# A minibinder against a ClbS/DfsB family four-helix bundle protein

The starting design was a minibinder of 67 residues that lay with its second helix along the helical surface of its target, a ClbS/DfsB family four-helix bundle protein from Chloroflexota. All structures and binding changes described here were predicted by computation, and none was observed experimentally.

Target sequence: MQQRRFLAILQAERAQFEALLAAVGHGRMAVPGVSGFYSTKDIVAHLDAYDRALVTWLNAAADGRVYVDPVLDQPDLDARNAMIYAANKDRAAAEVLAAFRQTLDELAACIATLSDDVLTDAERTAWFVVPRWQRPQPLWQCIANDSYEHHQQHAPDIARWLAAQENRPDTGKTA

Starting binder sequence: MLTLEELFEILDKLEEMKEAVEENGSGSEALDMYFELYDLIQAVKQKIAERSGSPSVYYYVRRRRRH

The two are predicted to dock like this:
Amino acid sequence: MQQRRFLAILQAERAQFEALLAAVGHGRMAVPGVSGFYSTKDIVAHLDAYDRALVTWLNAAADGRVYVDPVLDQPDLDARNAMIYAANKDRAAAEVLAAFRQTLDELAACIATLSDDVLTDAERTAWFVVPRWQRPQPLWQCIANDSYEHHQQHAPDIARWLAAQENRPDTGKTA
Amino acid sequence: MLTLEELFEILDKLEEMKEAVEENGSGSEALDMYFELYDLIQAVKQKIAERSGSPSVYYYVRRRRRH
Repeated sequence: MQQRRFLAILQAERAQFEALLAAVGHGRMAVPGVSGFYSTKDIVAHLDAYDRALVTWLNAAADGRVYVDPVLDQPDLDARNAMIYAANKDRAAAEVLAAFRQTLDELAACIATLSDDVLTDAERTAWFVVPRWQRPQPLWQCIANDSYEHHQQHAPDIARWLAAQENRPDTGKTA
Repeated sequence: MLTLEELFEILDKLEEMKEAVEENGSGSEALDMYFELYDLIQAVKQKIAERSGSPSVYYYVRRRRRH
């Protein structure tokens, strides 16, 4: 039951976030200045990096291994985010969006293999959670923090930018 | 019937409660509370969208930096 409800949240949050991206539209995904100098595409690539690390980490744990991400396990948040930006800044928006969707499909598939106890019992998963989160934490919280809650942290910047485009004088230009 | 302003205030409080449960709670009781809060949040978001005429206006209410 708990796994099914958690997956339902993932899918609902994904649908909401993808609706926001659809409102931006493919033609505006690379426009800079949505969050600092980041475009919407740069934000999606940033989110995908964290979602991909979750998938890699969960797959490693399924094989009995503790995954260490060479970028995301750096303690300096600004440094790791700058590395992610630099690695993705020249990628096409369509490529980034396709990767984001593929990563979320894989994340949902990973979660679908987990029992309610594995998702909930912080002691049971501590052996691969503590090395990464520095404390025992329920696995579902780890996944939520770096997936749909992370998306929610960036969604306001995109939504505010989109609202500002509707009010800008140059958005009212005739052809 | 709640005003749009009251709906935003409720949304902010529910989101704060859900974040606190996630950060500080453990075990099945915390998870049950998280899901209950999530469901209430979705209901309030839908009301806000209906009253504002915009399906994304609830994103304007809060900006929180990731840790």

At one end of the interface, binder residues E22, L31 and Y34 gathered around target W140, with Y34 hydrogen bonding to target Y148 and E149. In the middle, binder F35 and Y38 covered target I9, binder D39 formed a salt bridge with target R5, and binder Q42 hydrogen bonded to target Q16. At the other end, binder loop residues Y59 and Y60 rested on a patch formed by target L20, A155, A159 and A163.

Each variant was made from, and compared with, the best design so far, called the current lead. Residues below belong to the binder unless assigned to the target.

## The central face of the second helix

Computationally, the variant carrying F35V and Y38L bound unfavorably compared with the starting design. F35 had lain against target R5 and I9, while Y38 had touched target I9 and hydrogen bonded to target E13. The variant could not be placed reliably, so its contacts were unknown. Smaller aliphatic side chains may have covered this surface poorly, and leucine cannot supply the hydroxyl's hydrogen bond.

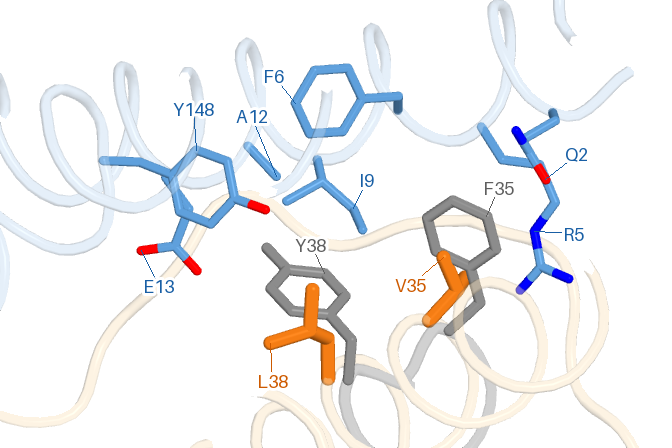
F35V and Y38L overlaid on the starting pose near target R5, I9 and E13, with old side chains gray, new ones orange and target residues blue. In every panel, a dashed line is a polar contact in that particular model; the text counts only contacts that most of the models share.

With Y34W and F35S in place, the target was predicted to be engaged better than by the starting design. W34 gave up the tyrosine's hydrogen bonds to target Y148 and E149, but spread over target M1 and I9 as well as W140. S35 replaced aromatic packing with backbone and side-chain hydrogen bonds to target R5, plausibly a better match for a charged neighbor. Elsewhere, S56 met target A159, and E22 no longer rested on target Q141. This comparison did not separate the changes, and both were carried forward.

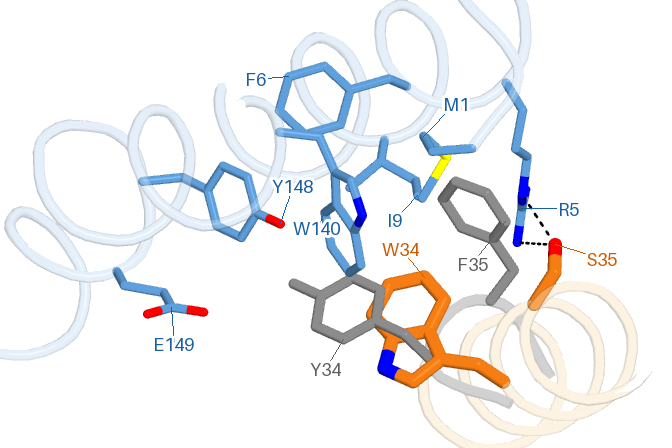
Y34W and F35S among target M1, R5, I9, W140, Y148 and E149.

## The surface around target E13 and Q16

With Q42E and G53D in place, modelled binding fell sharply. Q42 had hydrogen bonded to target Q16, whereas G53 had made no lasting contact, and no dependable arrangement emerged for the variant. A new carboxylate near target E13 may have been repelled, or the loop may have needed the flexibility of glycine.

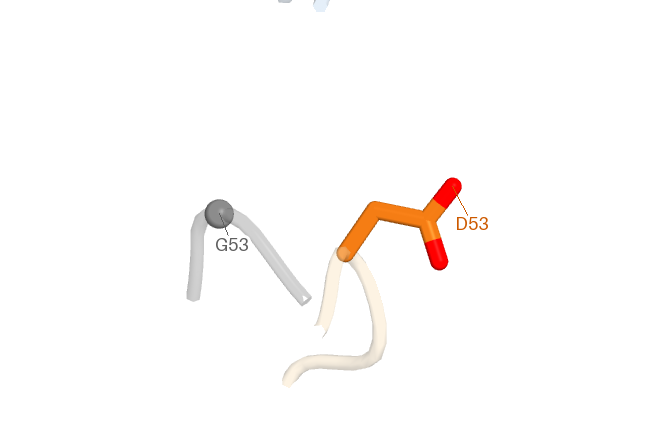
G53D overlaid on the lead's pose, with no target residue near enough to be drawn.

Had Y38H and Y58H been adopted, the target would have been held far more weakly, according to the prediction. Y38 had joined target I9 and E13, and Y58 had leaned on target Q16. The new contacts could not be established. The shorter histidine might have fallen short at either site.

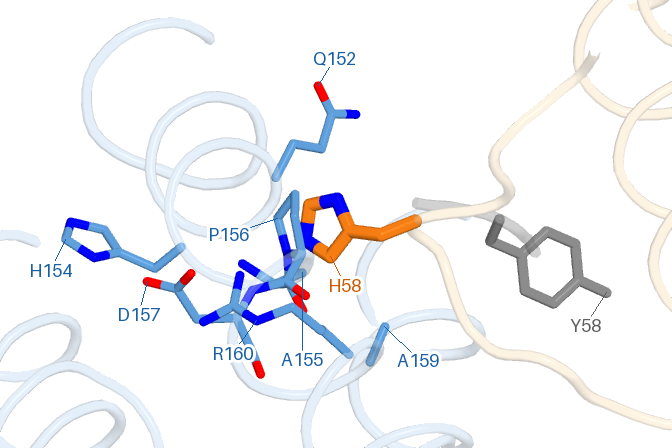
Y58H overlaid on the lead's pose, with target A155, P156, A159 and R160.

In the calculations, the binder carrying L31I and Y38F compared unfavorably with the current lead. L31 had touched target M1, and the Y38 hydroxyl had bonded to target E13. The variant's position was uncertain. Phenylalanine keeps the ring but lacks that hydroxyl, which offered one explanation, although the branching of isoleucine close to the helix backbone could also have contributed.

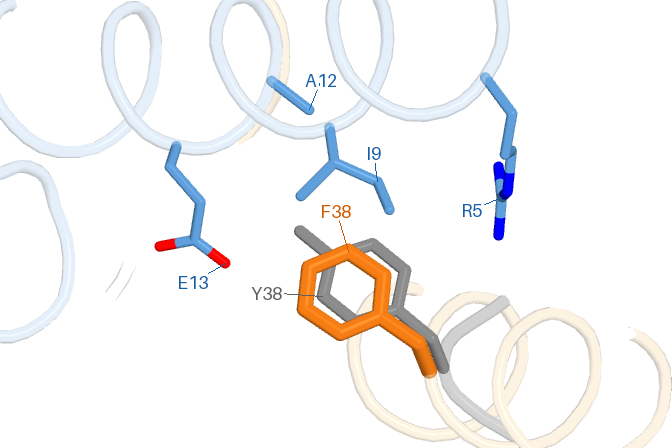
Y38F overlaid on the lead's pose beside target R5, I9, A12 and E13.

With Y58H alone in place, the modelled target was engaged better than by the current lead. Where tyrosine had simply rested against target Q16, histidine formed a hydrogen bond, which probably suited the polar amide better. The binder also shifted: K45 bonded to target Q16, Y60 reached target R160, and S56 moved from target A159 to L20. Y58H was retained, and its result implicated Y38H in the earlier loss from the histidine pair.

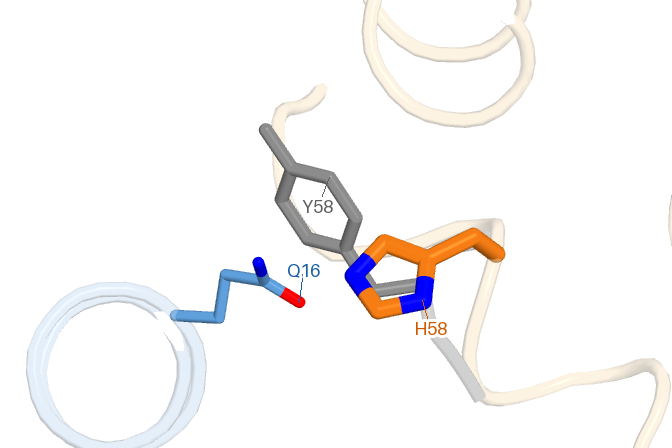
Y58H beside target Q16.

## The binder's helices and the following loop

With S35F and S56V in place, predicted binding dropped steeply. S35 had hydrogen bonded to target R5, and S56 had lain against target L20. No trustworthy placement was found for the variant. Both changes exchanged a small hydroxyl side chain for a larger nonpolar one, so crowding or lost polar bonding may have been responsible.

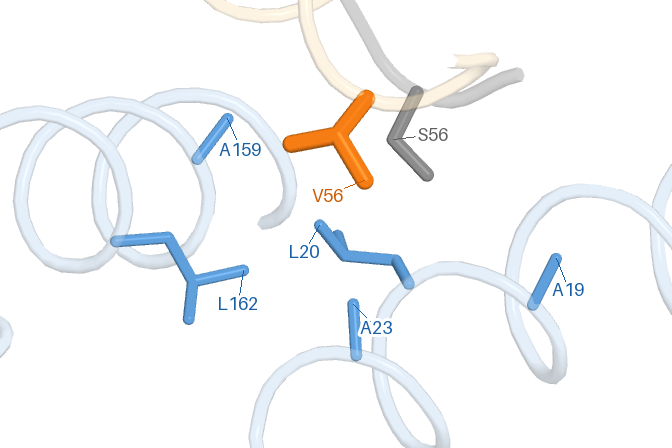
S56V near target A19, L20, A23, A159 and L162.

Adopting Y38F and Y60D was expected to leave the target much more weakly held. The changes removed the hydroxyl that had bonded to target E13 and the ring that had rested on target R160. Aspartate could in principle pair with that arginine, but the complex was too uncertain to show any such compensation.

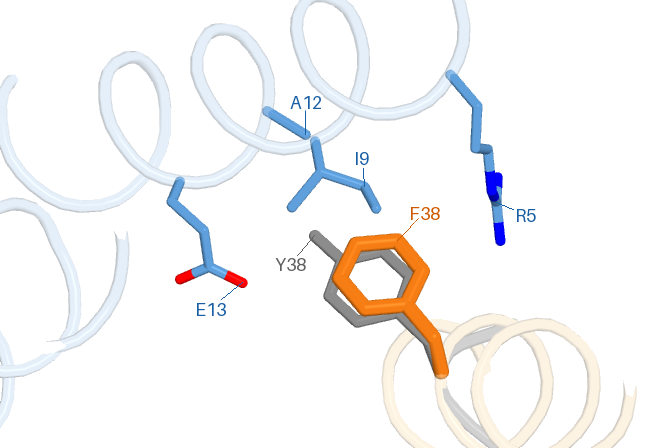
Y38F superimposed on the lead's pose, with target R5, I9, A12 and E13.

Computationally, the variant carrying E22S and L31E bound less favorably than the current lead. S22 removed a negative charge close to target E149 but made no stable contact itself. L31 had packed against target M1 and W140, whereas E31 hydrogen bonded to the backbone of the former and to the latter. The binder shifted, and Y59 lost its contacts with target Q16, L20 and A155. The new polar bonds apparently did not repay the packing lost at both ends of the interface.

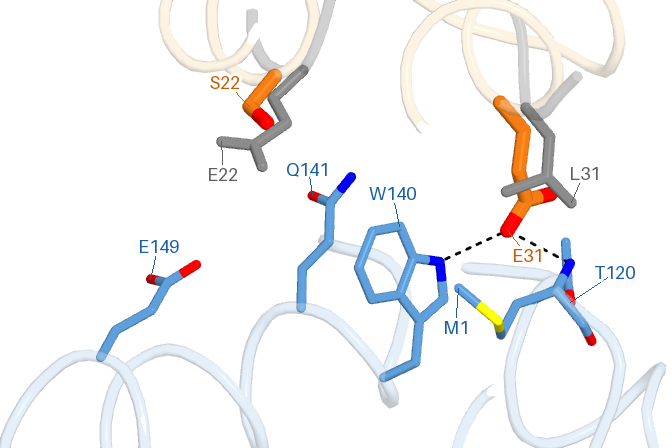
E22S and L31E with target M1, T120, W140, Q141 and E149.

With Y38D in place, computed binding fell a long way. The variant had no well-defined position, but the chemistry suggested a cause. Aspartate removed the ring that had covered target I9 and put a negative charge where tyrosine had donated a hydrogen bond to the acidic target E13.

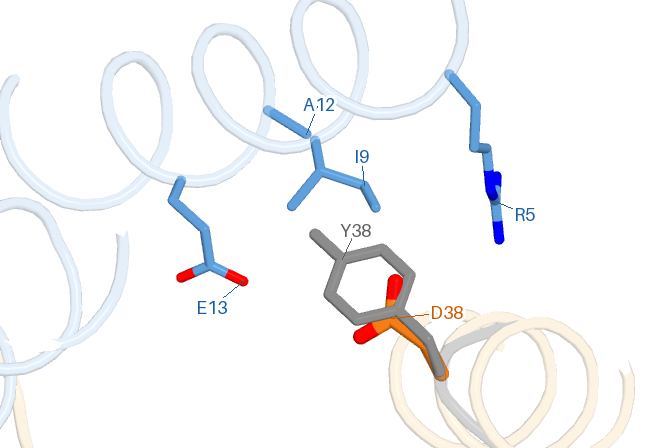
Y38D overlaid on the lead's pose near target R5, I9, A12 and E13.

Had H58F been adopted, the predicted hold on the target would have weakened. Phenylalanine lay against target Q16 without the histidine's hydrogen bond, and Y59 lost its own contact with that residue. As in the comparison with tyrosine, the smaller polar ring appeared preferable to one that only packed there.

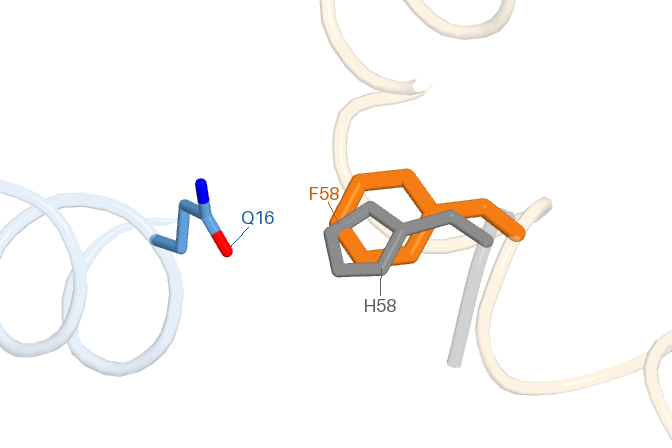
H58F beside target Q16.

The binder carrying K45H and P55Y was computed to bind far less favorably than the current lead. K45 had formed a salt bridge with target E13 and a hydrogen bond with target Q16, while P55 had only grazed target A19. Contacts after the changes could not be assigned. Histidine, shorter and mostly neutral, was unlikely to preserve the salt bridge, and replacing proline may also have reshaped the loop.

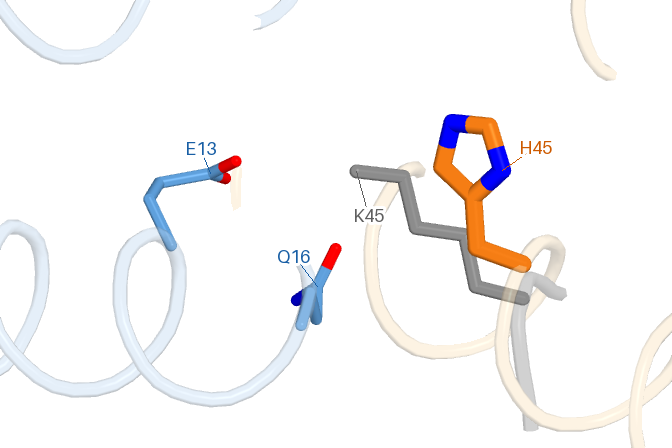
K45H overlaid on the lead's pose beside target E13 and Q16.

## The W140 patch, the periphery and R5 of the target

With W34Y and S56T in place, the target was predicted to be engaged far better than by the current lead. Y34 gave up the tryptophan's contact with target M1 but kept target I9 and W140, rested against target Y148, and restored hydrogen bonds to target Y148 and E149. T56 only brushed target L20 and A159, where serine had packed against the former. As the binder shifted, E22 settled against target W140 and Q141 and made a backbone hydrogen bond with the latter. L31 left target M1, and both the K45 hydrogen bond and the Y59 contact with target Q16 were lost.

The tyrosine's polar bonds offered the likelier explanation, although neither change was tested alone. Both were carried forward.

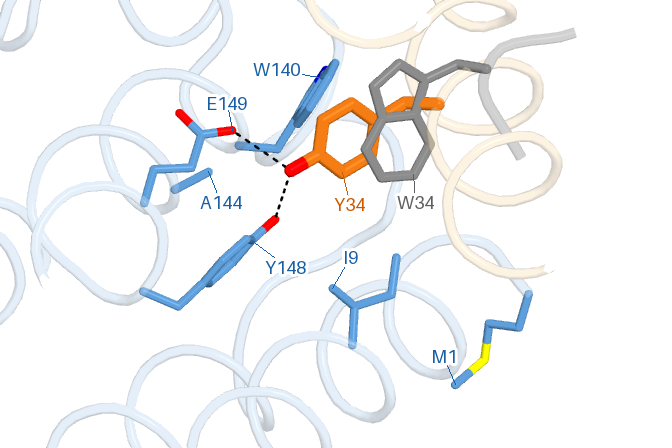
W34Y among target M1, I9, W140, A144, Y148 and E149.

With E15Y and R66K in place, modelled binding declined greatly. E15 had made no persistent contact, R66 had rested on target Q153, and the variant could not be positioned with confidence. These sparse contacts did not explain so large a loss.

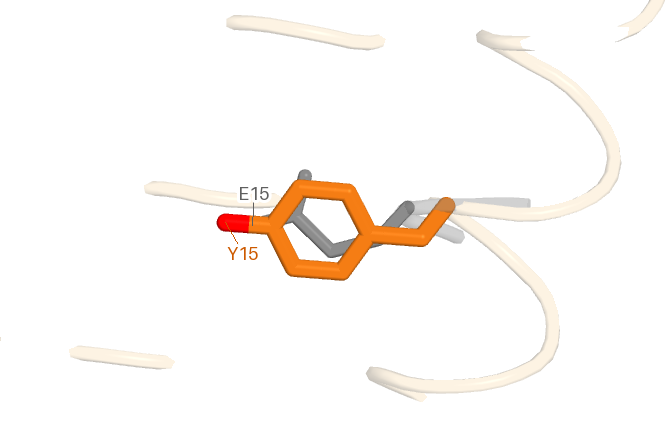
E15Y overlaid on the lead's pose, with no target residue close enough to be drawn.

Adopting S35F alone was predicted to loosen the hold on the target greatly. Serine had made a backbone hydrogen bond with target R5, whereas phenylalanine spread across target Q2, R5, F6 and I9. Despite that broader contact, G25 lost its backbone hydrogen bond with target Q141, L31 left target F6, and E36 lost its salt bridge with target R5. The bulky ring seemed to keep its neighbors from seating properly, and serine was retained.

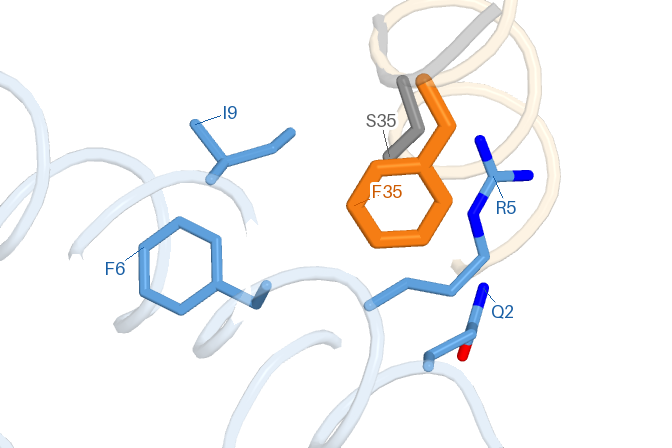
S35F among target Q2, R5, F6 and I9.

## The interface as a whole

The best design was the lead obtained with W34Y and S56T. It differed from the start by F35S, S56T and Y58H, and was predicted to bind far better, through a confidently modelled interface.

Final binder sequence: MLTLEELFEILDKLEEMKEAVEENGSGSEALDMYSELYDLIQAVKQKIAERSGSPTVHYYVRRRRRH

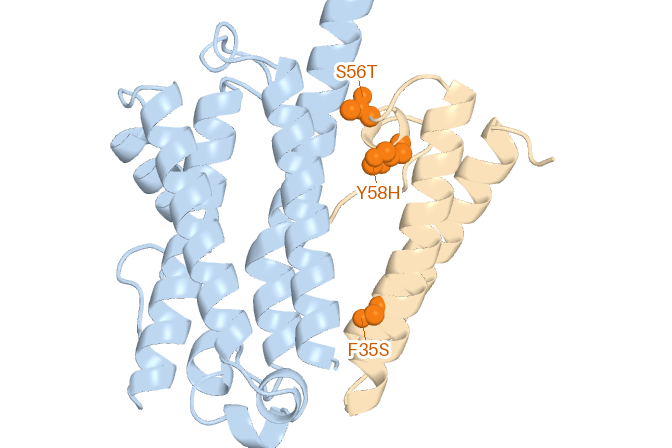
The whole final complex, with the target pale blue, the binder pale orange and the side chains changed by F35S, S56T and Y58H as orange spheres.

The predictions favored a second helix that combined packing with specific hydrogen bonds. Position 38 called for tyrosine, with its ring on target I9 and its hydroxyl at target E13, and every variant that replaced it fared worse. Position 35 favored a small serine over phenylalanine beside target R5. Tyrosine at 34 appeared to suit target W140, Y148 and E149, although it was compared with tryptophan only alongside other changes.

Around this core, the best design kept nonpolar L31 on target F6 and W140, acidic E36 and D39 at target R5, and neutral Q42 at target Q16. E22 rested on target W140 and Q141, while aromatic Y59 and Y60 covered the patch around target A159. None of these positions was varied alone. Histidine was preferred to tyrosine or phenylalanine at 58, although its bond to target Q16 was not among the final contacts.

The predictions argued against bulk at 35 and an acid at 38 and, less directly, against new acids at 31, 42 or 60 and the loss of lysine at 45. They also disfavored added local contact when it came at the expense of contacts elsewhere along the interface.